Q: How can an antibody grip a largely helical site where charged and polar side chains lie among aromatic and aliphatic ones? The target is a transcriptional regulator from Bacillaceae, possibly one domain of it: MHNELTARQQDVLNALKKYMKENDGEAPSYRELGQELNWKSSSTVCGYLNKLKEAGYVTWREGRPRTLKVVKRRKKREAQLV

The starting Fv, with heavy (HC) and light (LC) chains each numbered sequentially, is: VH: QVQLVQSGAEVKKPGSSVKVSCKASGGTSTDYYSHWVRQAPGQGLEYLGYITNWDDKTNYNEKFKGRVTITADKSTSTAYMELSSLRSEDTAVYYCARTYYYLNSDAGFYWGQGTMVTVSS VL: DVVMTQSPLSLPVTLGQPASISCRSSQSLLDLDGYYYLYWFQQRPGQSPRRLIYKASNRASGVPDRFSGSGSGTDFTLKISRVEAEDVGVYYCMQGLLLLWTFGQGTKLEIK

Predicted structure:
């Protein structure tokens, strides 16, 4: 099954959700998200975000990191096309 | 630093249910996973599932779906595992375990002492 | 599902001699961060499991340096450089790459 997140991918999603909850829904930059995860490199963050996007957990407008947002999951079965 | 204390041993009849508790003391918890693992006498470790404390999301080993329910009470820092429709092959020591945010085995991975559940026919 | 396979399942060892336990996974345990999410646990008779090694090669706090982990991809090894009487017990590998853990069958280490 390729739809299940790895443990580390789940960590990134959780950190993103925490940041947004603590910042009035504002999206972090890659550097800010890396700081939230206590990582030294923001390039690793980008790789995980791309995996989350491929799996349908997040979306954004290319070149606009502040447009990053979490796709709502309570209707995941009905909204699998997102 | 964190200690997980489980409820005492139980003897159950086939067809009944058991609910094992796992209470944390010490440490200040933030986001964590509560895991459940069992071990039949003379056998290996078998994973049952987990609950996340921040949103109560559960995920279960397919073998146990329909019979296992994992819950948590944040106010008492206690996780619960309930197994229904018990059979003799469910006789095992049931362990809880806790991992902290990021599945961070670097900073926190704790086991309870185990709870013996005996199902006698 | 990730299947974890240990060998040997029974390991009699003479005190003071080295011991080696193999663990294979049905798929790579590598994640994007460059780590292998393979864990080793020791379970002494009558006790809860104890973490020995995390992320393939890192000793957990309080674990003697005679224990070491190595490996990559799908093949991993736990080594004990000089076995002591307190090392008797069952050793398990586990994958923590996915949120649902899977364990190897266990290797029972005995002093002969």

A: It has to cover nonpolar surface while finding partners for the polar groups it buries. All structures and outcomes here come from computational prediction, not measurement.

Q: What does HC Tyr33 to Phe do in CDR-H1?

A: Predicted binding is greatly reduced. Tyr33 only grazes target Gln10, Asp11 and Asn14, and the Phe candidate has no reliable pose. The lost hydroxyl may matter beside these polar residues, though such light contact hardly explains the size of the drop.

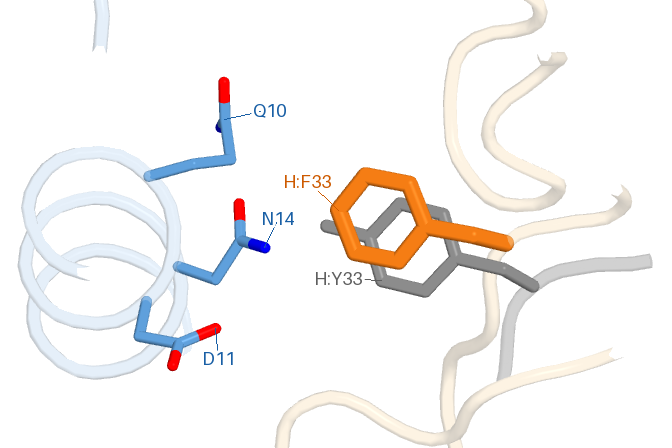
HC Tyr33 to Phe near target Gln10, Asp11 and Asn14, with the old side chain gray, the new one orange and target residues blue. These views use one predicted model apiece and draw its polar contacts as dashes; the text counts only contacts that most of the models share.

Q: And LC Asp31 to Tyr, in CDR-L1?

A: Predicted affinity decreases sharply. Asp31 hydrogen-bonds to target Thr6 and Tyr48 and rests against the latter. The new complex is uncertain, but a bulky ring probably cannot reproduce those bonds.

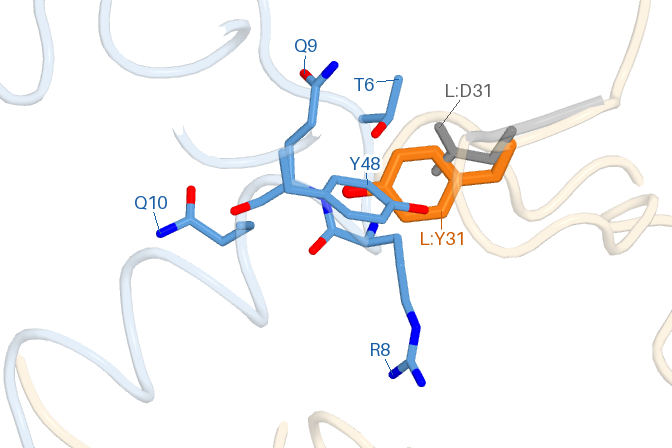
LC Asp31 to Tyr, overlaid on the earlier pose, near target Thr6, Arg8 and Tyr48.

Q: What about LC Leu32 to Lys?

A: This is predicted to diminish binding. Leu32 lies against target Gly47, Tyr48 and Lys51. No dependable pose emerges, though a positive charge may be unwelcome beside Lys51.

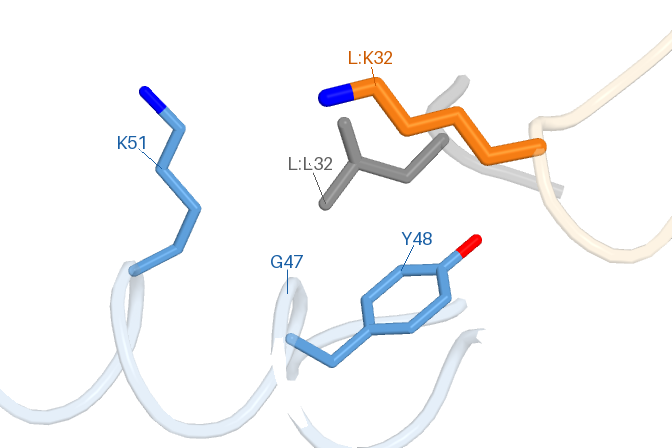
LC Leu32 to Lys beside target Gly47, Tyr48 and Lys51.

Q: LC Tyr37 to Arg, in the same loop?

A: Predicted binding is reduced. Tyr37 just brushes target Arg8, so repulsion between arginines is plausible, but the candidate's placement is too uncertain to tell.

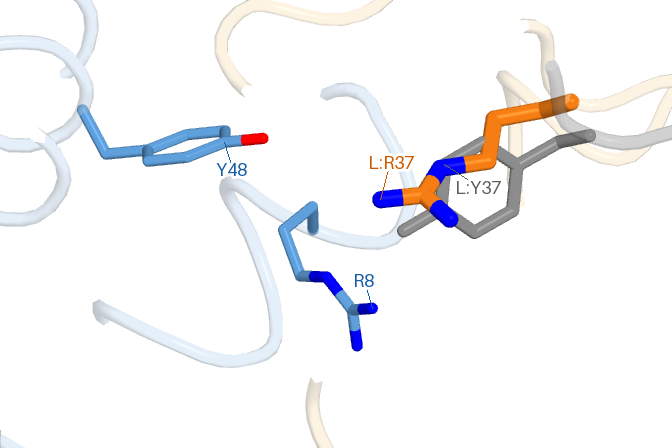
LC Tyr37 to Arg with target Arg8 and Tyr48.

Q: How does LC Leu100 to Pro fare in CDR-L3?

A: Predicted affinity decreases. Leu100 scarcely reaches target Glu4, and the new pose is unresolved, so contacts explain little. Proline may distort the loop.

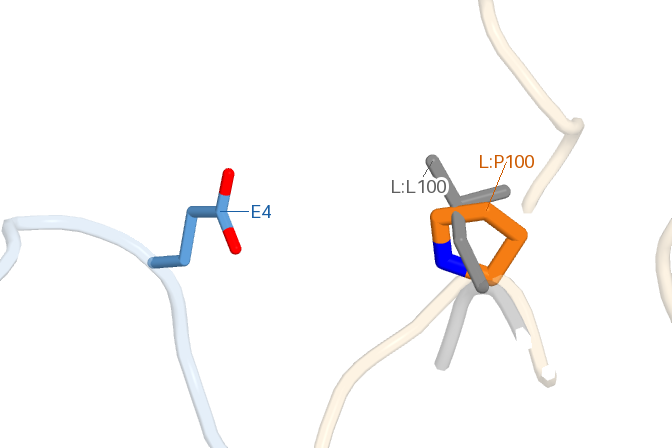
LC Leu100 to Pro near target Glu4.

Q: What happens with HC Tyr33 to Arg?

A: Predicted binding is improved, making this the current lead. In place of tyrosine's glancing contacts, Arg33 forms a salt bridge with target Asp11, which neither Tyr nor Phe can offer and which likely explains the gain. Elsewhere, HC Asp31 gains a salt bridge with target Lys18 and LC Asp31 a hydrogen bond to target Gln9, while LC Asp33 loses its bridge to target Arg8.

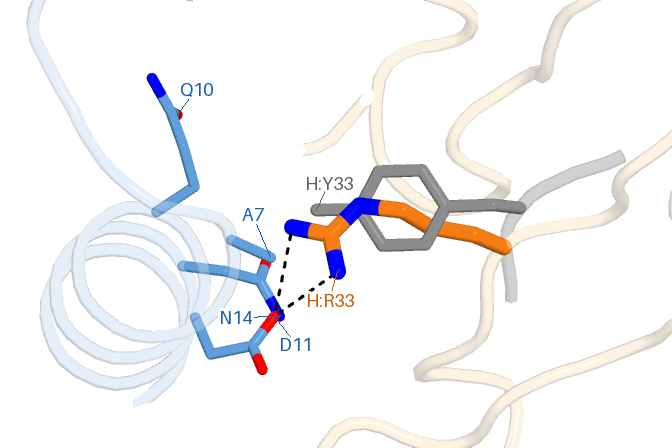
HC Tyr33 to Arg among target Ala7, Gln10, Asp11 and Asn14.

Q: On that background, LC Asp31 to Glu?

A: It is predicted to boost binding and joins the current lead. Asp31 hydrogen-bonds to target Thr6, Gln9 and Tyr48. Glu31 keeps only the Thr6 bond, but packs against Arg8 as well as Thr6 and Tyr48, so the longer acid may fit better. HC Trp54 also gains contact with target Lys17, while LC Tyr37 loses its packing against target Arg8.

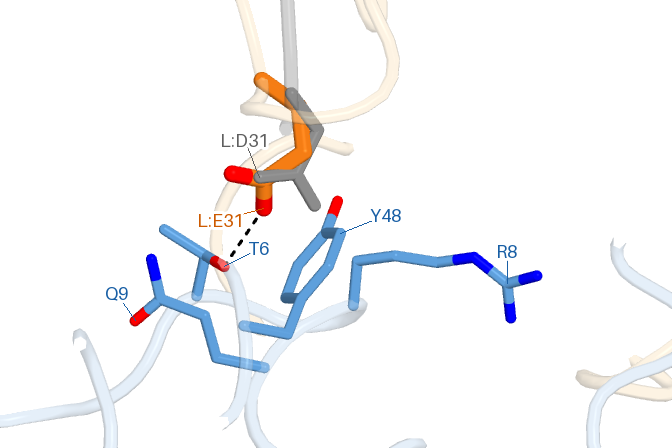
LC Asp31 to Glu among target Thr6, Arg8, Gln9 and Tyr48.

Q: What about LC Glu31 to Ala?

A: Predicted affinity decreases steeply, leaving no trustworthy pose. A methyl group cannot hydrogen-bond to target Thr6 and is probably too short to preserve the packing.

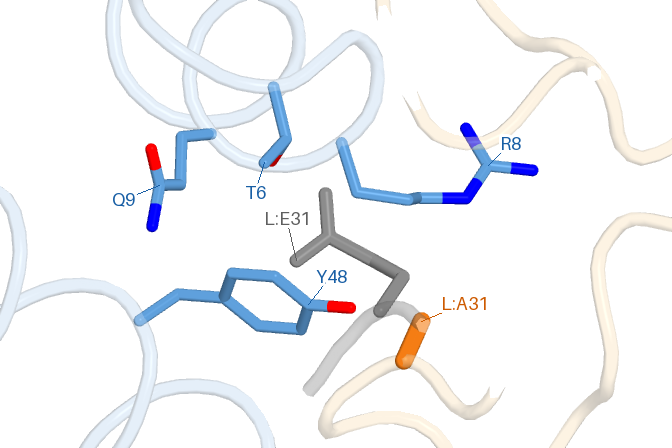
LC Glu31 to Ala with target Thr6, Arg8 and Tyr48.

Q: LC Glu31 to His?

A: Predicted binding is strongly reduced, and the arrangement is uncertain. Histidine can form hydrogen bonds, so polarity alone seems insufficient beside target Thr6 and Arg8.

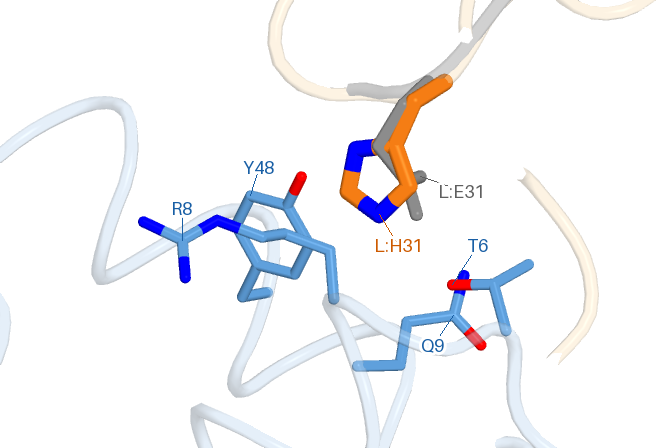
LC Glu31 to His, superimposed on the earlier pose, near target Thr6, Arg8 and Tyr48.

Q: And LC Glu31 to Leu?

A: This is predicted to diminish binding greatly, again without a clear pose. Leucine offers similar bulk but no carboxylate. Together with Tyr, Ala and His, it suggests that this position needs an acid.

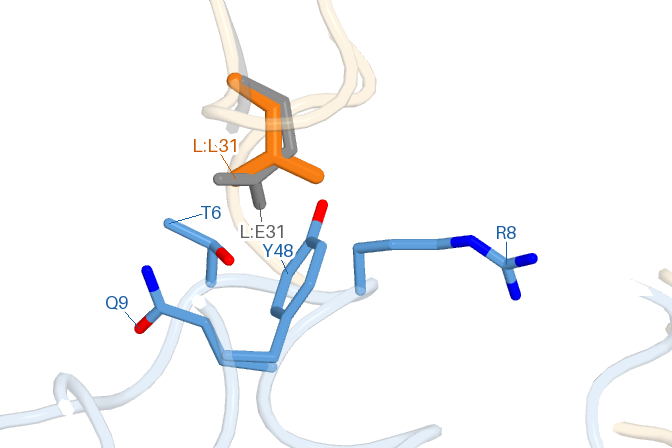
LC Glu31 to Leu, placed on the earlier pose, near target Thr6, Arg8 and Tyr48.

Q: What if LC Leu32 to Met, Asp33 to Tyr and Leu97 to Phe come together?

A: Predicted affinity decreases substantially. In the current lead, Leu32 meets target Tyr48 and Lys51, and Asp33 contacts Tyr48 and bonds to it through its own backbone. Leu97 rests on target Thr6 and shares a backbone hydrogen bond with Ala7. Larger side chains might crowd these contacts, but the pose is unreliable and no single replacement can be blamed.

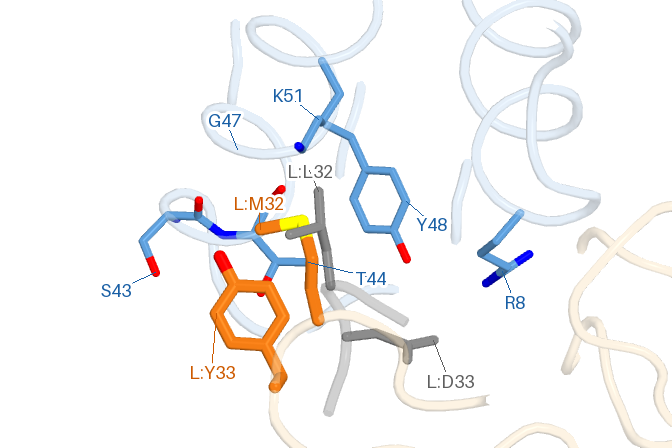
LC Asp33 to Tyr and Leu32 to Met, overlaid on the earlier pose, near target Arg8, Tyr48 and Lys51.

Q: HC Thr52 to Ser, in CDR-H2?

A: Predicted binding is essentially unchanged. Both residues only skim target Asn14, so the methyl group appears to matter little. The current lead keeps Thr.

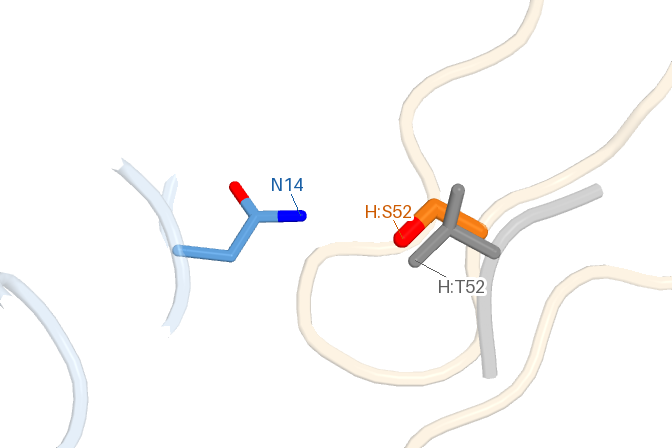
HC Thr52 to Ser beside target Asn14.

Q: How about LC Leu32 to Asn?

A: Predicted binding is greatly reduced. Asn32 still touches target Tyr48 and adds a hydrogen bond to Gln9, but loses Lys51, while HC Trp54 loses target Lys17. The new bond apparently cannot make up for leucine's nonpolar packing.

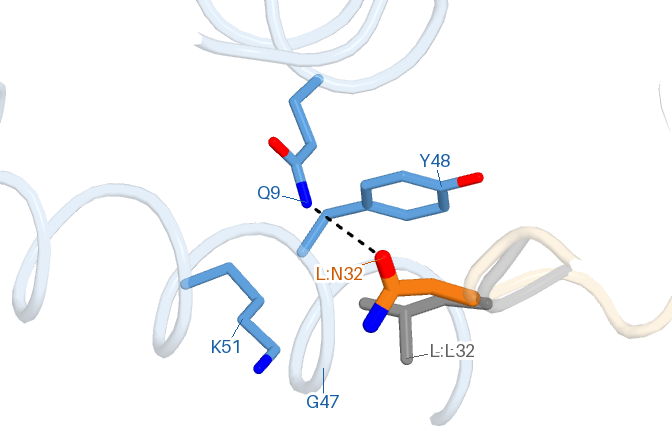
LC Leu32 to Asn with target Gln9, Tyr48 and Lys51.

Q: LC Leu99 to His, in CDR-L3?

A: There is a large decrease in predicted affinity. Leu99 sits against target Ala7 and Gln10. A polar ring may suit that surface poorly, although the candidate cannot be placed with confidence.

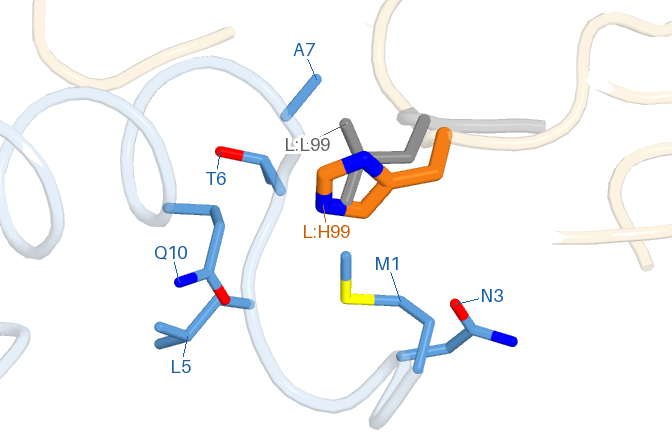
LC Leu99 to His near target Thr6, Ala7 and Gln10.

Q: And its neighbor, LC Leu98 to Thr?

A: Predicted binding is reduced. Leu98 leans on target Thr6, whereas Thr98 merely grazes target Ala7, probably because it is shorter.

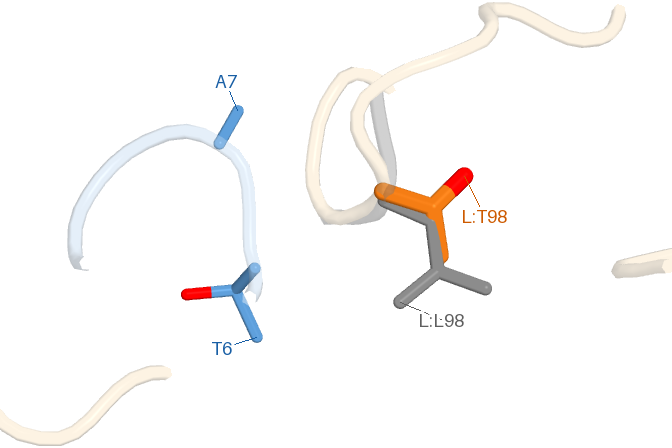
LC Leu98 to Thr beside target Thr6 and Ala7.

Q: What comes of combining HC Asp31 to Asn, Trp54 to Phe and Leu103 to Asp?

A: Predicted affinity increases, and all three enter the current lead. Asn31 trades the salt bridge with target Lys18 for packing against it and hydrogen bonds to the side chain and backbone of target Glu36. Phe54 keeps tryptophan's contact with target Lys17 and adds Lys18. In CDR-H3, where Leu103 has no steady partner, Asp103 meets target Trp39 and hydrogen-bonds to the Lys40 backbone.

Nearby, HC Tyr101 gains packing against target Asn14, and the backbones of HC Tyr101 and Tyr102 bond to target Trp39 and Arg8, respectively. The broader HC contact may explain the gain, but the replacements' separate contributions are unknown.

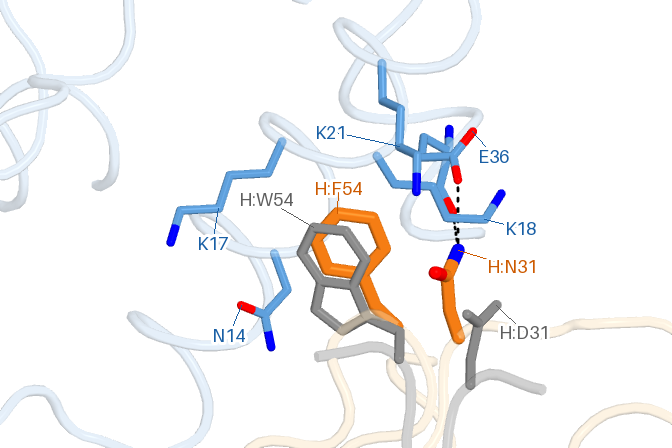
HC Trp54 to Phe and Asp31 to Asn near target Lys17, Lys18 and Glu36.

Q: Which design is best overall?

A: The one carrying HC Asn31, Arg33, Phe54 and Asp103 with LC Glu31. Its predicted binding is greatly improved over the start, and its interface is confidently modelled. Its sequence is: VH: QVQLVQSGAEVKKPGSSVKVSCKASGGTSTNYRSHWVRQAPGQGLEYLGYITNFDDKTNYNEKFKGRVTITADKSTSTAYMELSSLRSEDTAVYYCARTYYYDNSDAGFYWGQGTMVTVSS VL: DVVMTQSPLSLPVTLGQPASISCRSSQSLLELDGYYYLYWFQQRPGQSPRRLIYKASNRASGVPDRFSGSGSGTDFTLKISRVEAEDVGVYYCMQGLLLLWTFGQGTKLEIK

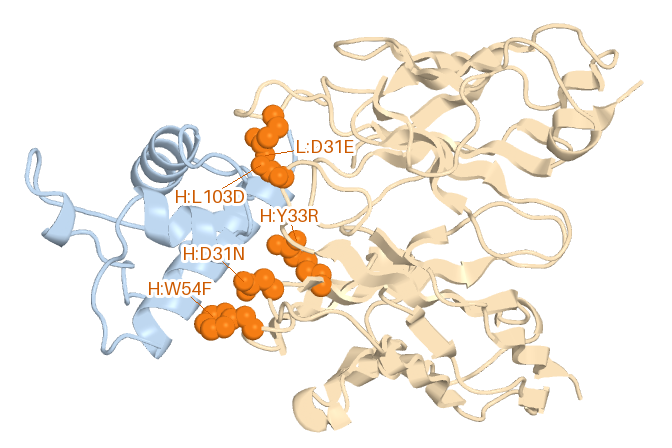
The whole final complex, with the target pale blue, the binder pale orange and side chains that differ from the start as orange spheres.

Q: So what does this target want from a binder?

A: The predictions favor two charged anchors: Arg at HC 33, facing target Asp11, and an acid at LC 31, preferably Glu, among target Thr6, Arg8, Gln9 and Tyr48. They favor leucine packing around these, with LC 32 against target Tyr48 and Lys51, and LC 98 and 99 along target Thr6, Ala7 and Gln10. HC Asn31, Phe54 and Asp103 are favored as a set, providing packing at target Lys17, Lys18 and Trp39 and hydrogen bonds to Glu36 and Lys40.

They argue against removing the acid at LC 31, putting polar residues in place of those leucines, and introducing Phe at HC 33, Arg at LC 37 or Pro at LC 100.